The target was a bacterial STAS/SEC14 domain-containing protein.

Target sequence: MPITSIIDHDLFYMEVFAGGPIGWEEVKTHLLEERLERGLSYRELIDARAATPAWSAAQAREIVALLSDFSRKSALGPTAIVVSSEFAFGMIRMLEILLEDVCIVKPFHDYDEAAQWLRNTKRL

Starting minibinder sequence: SEEEEARGRFNRAIDEILLDVDRRIAVAGPGAIREIRRIVARFLRRLERERRRLDRALAEIAQ

Here is the predicted structure of the unmutated complex.
């Protein structure tokens, strides 16, 4: 599985690992699984340093539409995504801008910085 | 409404930008790492500009 999760229902927290090519179908499956596990409102740390975005810039609309749909029924928790390449960083920055009215998503290059930010982020 | 029209203009502008960035990345090819970085950086500036334009329009409608 290119995306795997460990969910802590006591701490309302998810740690996610993403590896390899991550396209729209992988993102969709992950988000639907989060809803089924009742984790959409949790703080999420995604370690994606081994992953490459395989979704197109145009497919960002699909990601935004799905998250917007979820936000109508559930408050969405913040997500920190750790990436290794400038391309991946840019693609997540794009999502951050498009999701400004929906949820908080932020890219990082440093795992410890991402974890610190996630602990301190308040929902908007 | 004025708000729906402002959001409509924003969404159409964003859609054009997203398609343009995909086209430019495809033209540059997968090995053109420096060109792809430049394309993405320019794209992010365009997105931020459109977002600020929308924010200003919404603020004026609300007052």
């Amino acid at each position: 599985m290119p995306i795997t999760s460990i969910i802590d229902h006591d701490l309302f927290y998810m740690e996610v690992f993403a590896g390899g090519p991550i396209g729209w179908e992988e993102v969709k499956t992950h988000l639907l699984e989060e809803r089924l596990e009742r984790g959409l409102s949790y703080r999420e740390l995604i370690d994606a340093r081994a992953a490459t975005p395989a979704w197109s810039a145009a497919q960002a609309r699909e990601i935004v539409a799905l998250l917007s749909d979820f936000s109508r029924k559930s408050a969405l928790g913040p997500t920190a995504i750790v990436v290794s390449s400038e391309f991946a960083f840019g693609m997540i920055r794009m999502l951050e801008i498009l999701l400004e009215d929906v949820c908080i998503v932020k890219p990082f290059h440093d795992y410890d910085e991402a974890a610190q930010w996630l602990r301190n982020t308040k929902r908007l | 409404s004025e708000e729906e029209e402002a959001r409509g203009r924003f969404n159409r502008a964003i859609d054009e930008i997203l398609l343009d960035v995909d086209r430019r990345i495809a033209v540059a090819g997968p090995g053109a790492i420096r060109e792809i970085r430049r394309i993405v950086a320019r794209f992010l500036r365009r997105l931020e500009r459109e977002r600020r334009r929308l924010d200003r329009a919404l603020a004026e409608i609300a007052q």

All structures and binding effects described here were computed, not measured, and would need to be confirmed by experiment.

## Mutant 1: R51H

Binding was evaluated for R51H, which was predicted to hurt it. In the starting design, the first incumbent, Arg51 on helix 2 formed salt bridges with the target's Glu100 and Asp101. The mutant could not be placed reliably on the target. Histidine, shorter and mostly uncharged, was presumably a poor partner for this acidic pair.

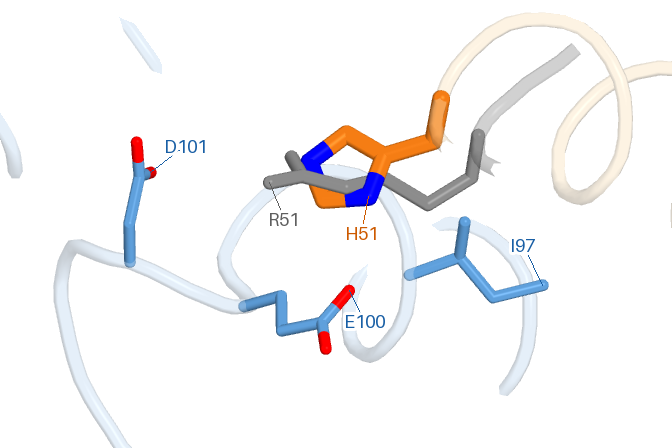
R51H, with the old side chain in gray, the new one in orange, and target residues Ile97, Glu100 and Asp101 in blue. These views use one predicted model apiece and draw its polar contacts as dashes; the text goes by what most predictions agree on, which may be fewer bonds.

## Mutant 2: L18W

What L18W did to predicted binding was weaken it greatly. Leu18, on binder helix 1, lay against the target's Ala57 and Arg61, whereas the tryptophan mutant gave no dependable model of the complex. The indole ring may have been too bulky for a place where the two helices met closely.

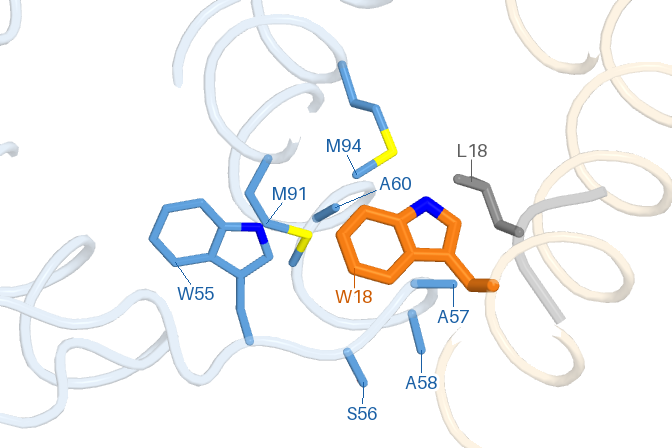
L18W among target residues including Trp55, Ala57, Met91 and Met94.

## Mutant 3: I14W

The prediction marked I14W as probably a much worse binder. Ile14, one turn from Leu18 on binder helix 1, rested against the target's Arg61. The mutant's position was uncertain, but a large ring here could have crowded that arginine, which also contacted the binder's Asn11, Asp15 and Leu18.

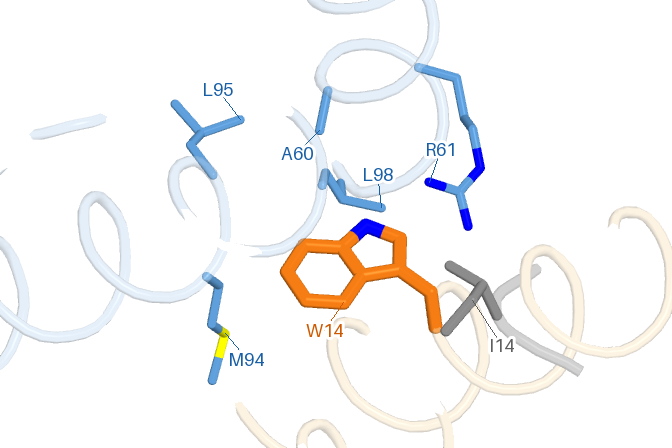
I14W with target residues Ala60, Arg61, Met94, Leu95 and Leu98.

## Mutant 4: L44F

When binding was computed for L44F, the mutation hurt it severely. Leu44, on binder helix 2, sat against the target's Arg93 and Met94, and no convincing arrangement emerged for the mutant. Since phenylalanine is also hydrophobic, its larger, rigid ring was the likelier source of trouble.

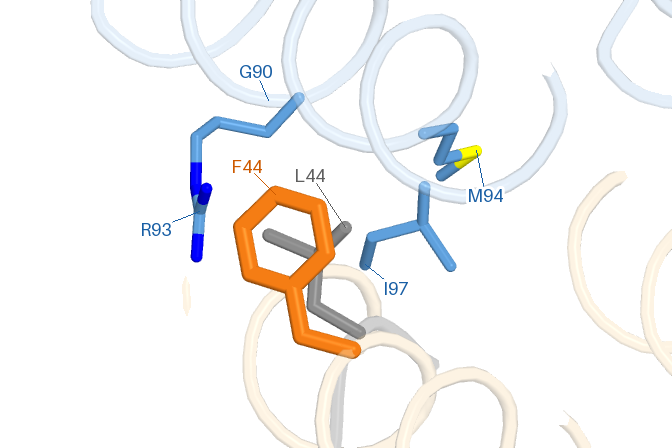
L44F facing target residues Gly90, Arg93, Met94 and Ile97.

## Mutant 5: L44T

What L44T did to modelled binding was leave it about as it was. Thr44 kept the leucine's contact with the target's Arg93 but lost the one with Met94. That contact thus seemed dispensable, at least when a compact, branched side chain remained. The incumbent kept Leu44.

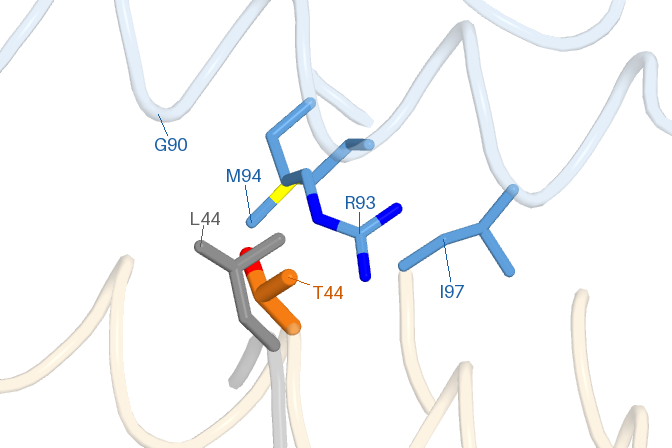
L44T with target residues Gly90, Arg93, Met94 and Ile97.

## Mutant 6: I14Q

I14Q was, by prediction, probably a far poorer binder. Where Ile14 had leaned on the target's Arg61, no trustworthy contacts could be assigned to glutamine. Like tryptophan, it extends farther from the backbone than isoleucine, and its polar amide may have been hard to accommodate in a confined spot.

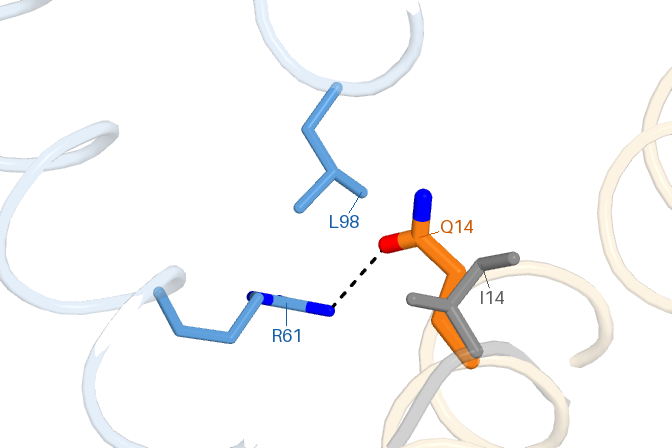
I14Q beside target residues Arg61 and Leu98.

## Mutant 7: D15E

Binding was estimated for D15E, which reduced it in the model. Asp15, on binder helix 1, formed a salt bridge with the target's Arg61; the mutant complex remained unresolved. Glutamate preserved the charge while adding a methylene group, suggesting that this ion pair depended on geometry as well as charge.

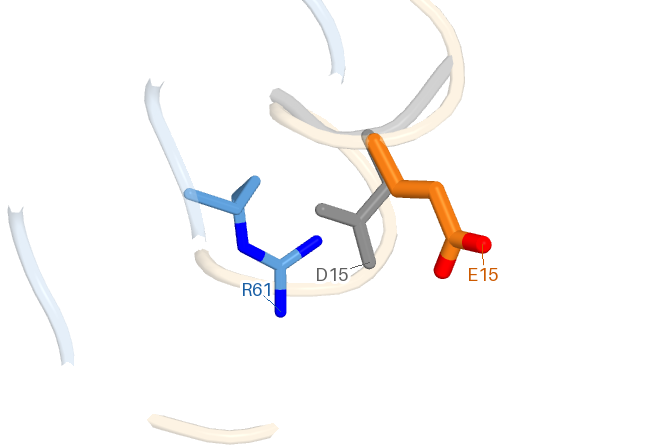
D15E and the target's Arg61.

## Mutant 8: R7M

The effect of R7M on predicted binding was to weaken it sharply. Arg7, early in binder helix 1, was salt-bridged to Asp101 in a target loop. Methionine offered much of the length but none of the charge. Loss of the ion pair was a plausible cause, although the mutant's placement was too uncertain to confirm it.

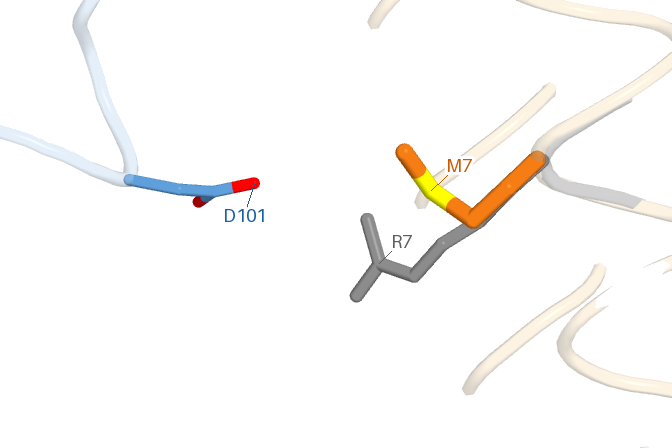
R7M laid onto the incumbent's pose, with the target's Asp101.

## Mutant 9: L44S

The calculation labelled L44S as probably a worse binder. It yielded no reliable structure to compare with the packing of Leu44 against the target's Arg93 and Met94. Serine lacks the methyl group of the tolerated threonine, so the position appeared to need some nonpolar bulk, though less than phenylalanine brought.

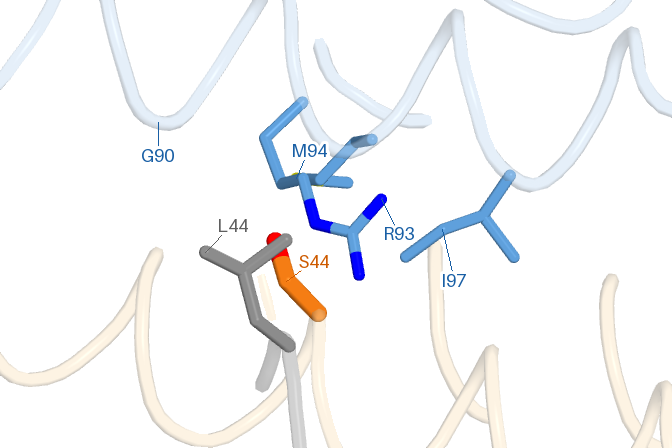
L44S opposite target residues Gly90, Arg93, Met94 and Ile97.

## Mutant 10: R51K

Binding was modelled for R51K, which impaired it. Arg51 had bridged the target's Glu100 and Asp101, but the lysine mutant had no well-defined binding mode. Positive charge alone seemed insufficient, perhaps because arginine's longer reach and broad guanidinium group better served both carboxylates. The starting design remained the incumbent.

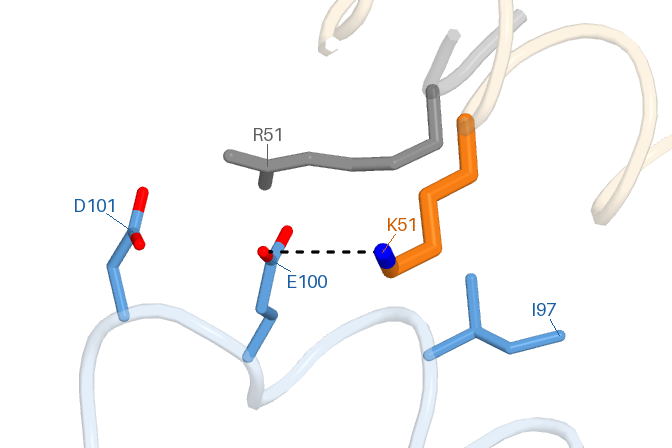
R51K near target residues Ile97, Glu100 and Asp101.

## Mutant 11: I36H

What I36H did to predicted binding was strengthen it greatly. On binder helix 2, both Ile36 and its replacement lay against the target's Phe87, and the binder's Val40 now also reached the target's Met91 and Met94. The flat imidazole may have suited the aromatic ring better and let the helix settle more snugly. This mutant became the incumbent.

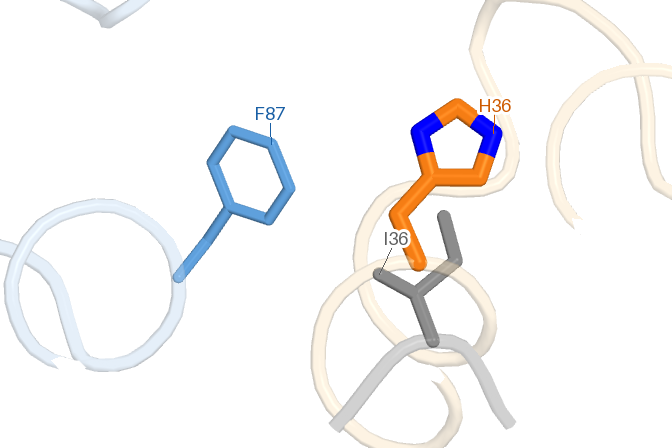
I36H beside the target's Phe87.

## Mutant 12: R37V

Added to I36H, R37V was predicted to give a probably better binder. Arg37, on binder helix 2, had touched the target's Glu86 without forming a salt bridge. Valine kept that contact and added one with the target's Phe87, apparently extending the nonpolar cover around the ring. The new incumbent carried both mutations.

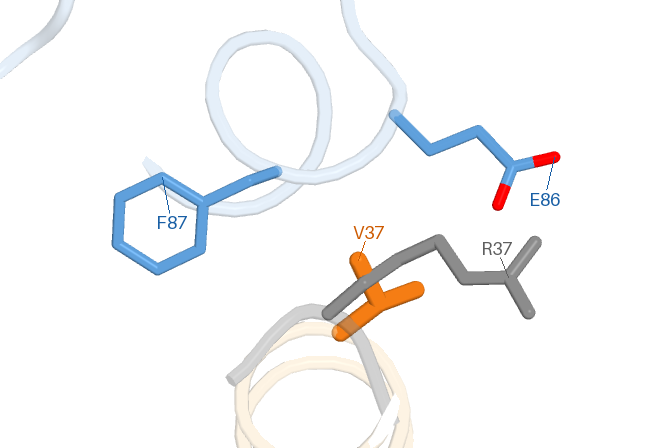
R37V with target residues Glu86 and Phe87.

## Mutant 13: D22K

Binding was computed for D22K, which hurt it badly. Asp22, on binder helix 1, had nestled against the target's Ser56 and Ala57 and hydrogen-bonded to the backbone of Ala57 and Ala58. Aspartate suits the exposed amide groups at the start of a helix, and lysine cannot accept their hydrogen bonds. The binder adopted a different pose, with Lys22 against the target's Ile97 and salt-bridged to Glu100, which evidently did not compensate.

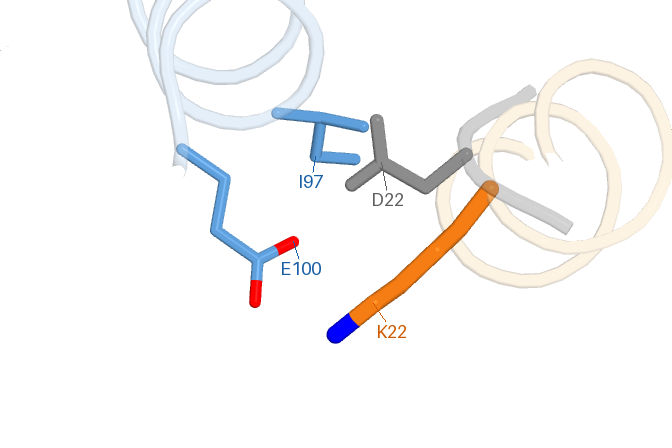
D22K with target residues Ile97 and Glu100, the old binder laid onto the new pose.

## Mutant 14: I25M

The effect of I25M was to leave expected binding essentially unchanged. Ile25, on binder helix 1, only grazed the target's Phe87, while methionine made fuller contact. The cost of ordering a flexible side chain may have offset the extra packing. Ile25 was retained.

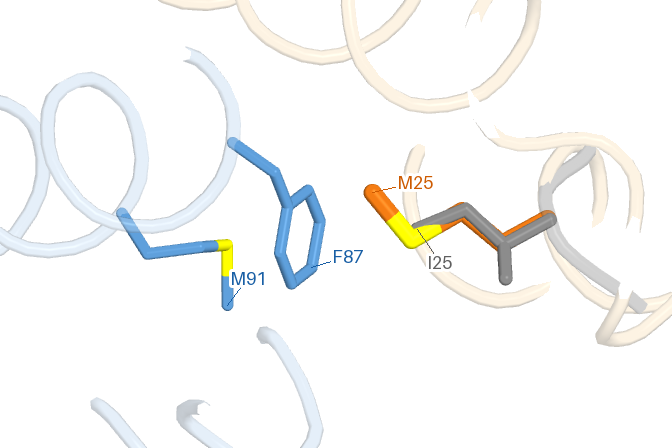
I25M near target residues Phe87 and Met91.

## Mutant 15: R51H

In the incumbent bearing I36H and R37V, R51H was rated by the prediction as probably a much worse binder. His51 still lay against the target's Ile97 and Glu100, but arginine's salt bridges to Glu100 and Asp101 gave way to a hydrogen bond with Glu100. With the packing preserved, the lost charge pairing was the most likely explanation.

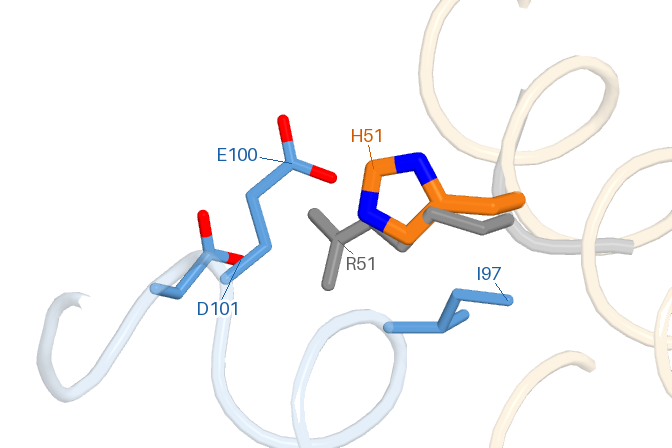
R51H alongside target residues Ile97, Glu100 and Asp101.

## Mutant 16: D22V

Evaluation of D22V predicted a large loss of binding. The mutant found no credible position on the target, and valine had no side-chain oxygen to reproduce the hydrogen bonds from Asp22 to the target backbone at Ala57 and Ala58. Together with D22K, this suggested that those bonds anchored binder helix 1.

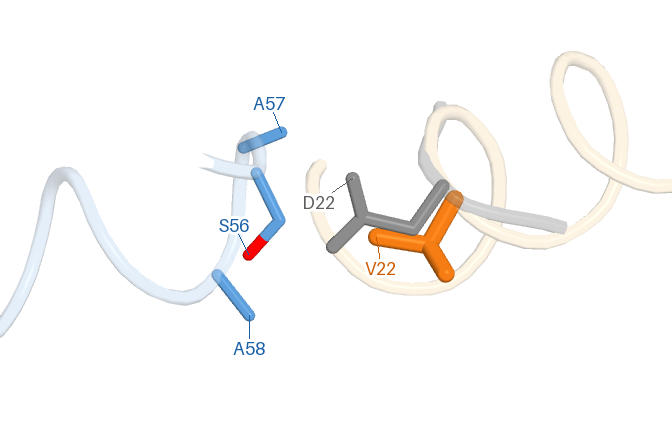
D22V laid onto the incumbent's pose, with target residues Ser56, Ala57 and Ala58.

## Mutant 17: E48L

What E48L did to computed binding was weaken it. Glu48, on binder helix 2, formed a salt bridge with the target's Arg93 and rested against its Ile97. Leucine kept only the Ile97 contact, and its greater hydrophobicity apparently did not repay the loss of the ion pair.

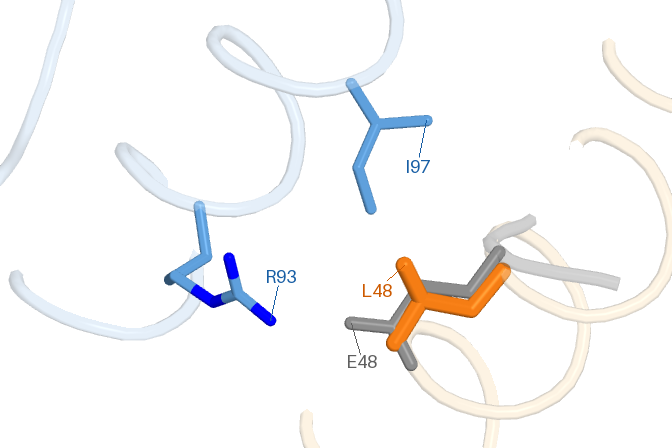
E48L with target residues Arg93 and Ile97.

## Mutant 18: I14A

The prediction marked I14A as probably a better binder. Ile14 had pressed against the target's Arg61, whereas alanine merely brushed Arg61 and Leu98. Elsewhere, the binder's Ile25 and Leu47 gained packing against the target's Phe87 and Leu98, respectively, while its Val40 lost contact with the target's Met94. Removing bulk may have let the binder reseat, consistent with the losses for tryptophan and glutamine. This mutant became the incumbent.

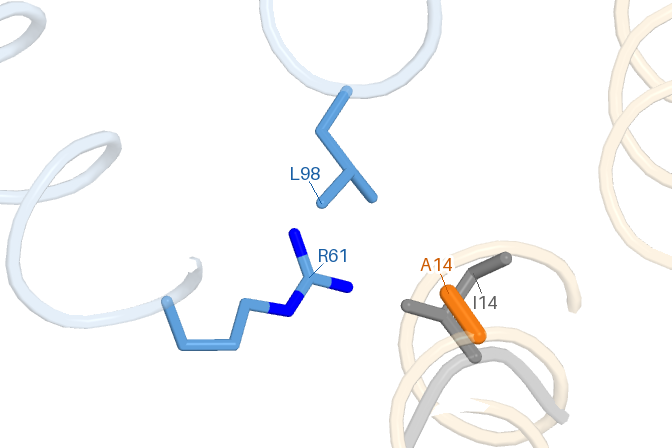
I14A beside target residues Arg61 and Leu98.

## The resulting design

The best design of the series combined I14A, I36H and R37V. It was predicted to bind far better than the starting design, and its interface was modelled with confidence.

Final sequence: SEEEEARGRFNRAADEILLDVDRRIAVAGPGAIREHVRIVARFLRRLERERRRLDRALAEIAQ

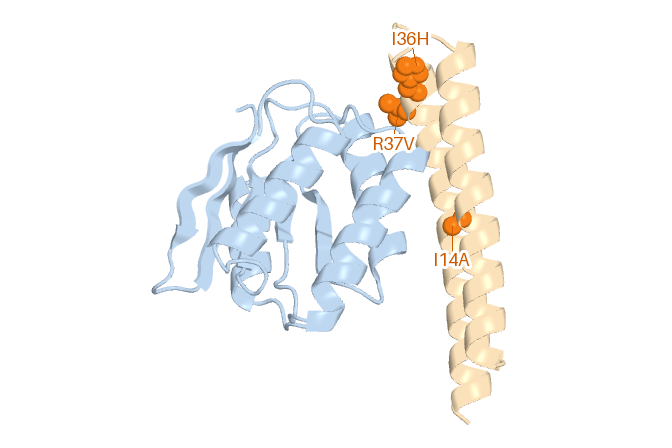
The whole final complex, with the target in pale blue, the binder in pale orange, and the side chains changed by I14A, I36H and R37V as orange spheres.

## What the predictions favored

The predictions favored closely matched polar groups. On binder helix 1, these were Arg7 for the target's Asp101, Asp15 for its Arg61, and Asp22 for the backbone of its Ala57 and Ala58. On helix 2, they were Glu48 for the target's Arg93 and Arg51 for its Glu100 and Asp101. Every replacement tried at these positions lowered predicted binding, even the charge-preserving D15E and R51K.

For packing, the models preferred histidine at binder position 36 and valine at 37, both against the target's Phe87, with the binder's Val40 and Leu47 lying along the same target helix. Position 14 did best with alanine, 18 with leucine, and 44 with leucine or threonine, while 25 accepted isoleucine or methionine. The choices to avoid were large aromatic rings at 14, 18 and 44, glutamine at 14, serine at 44, and changes to the charge or reach of the polar anchors.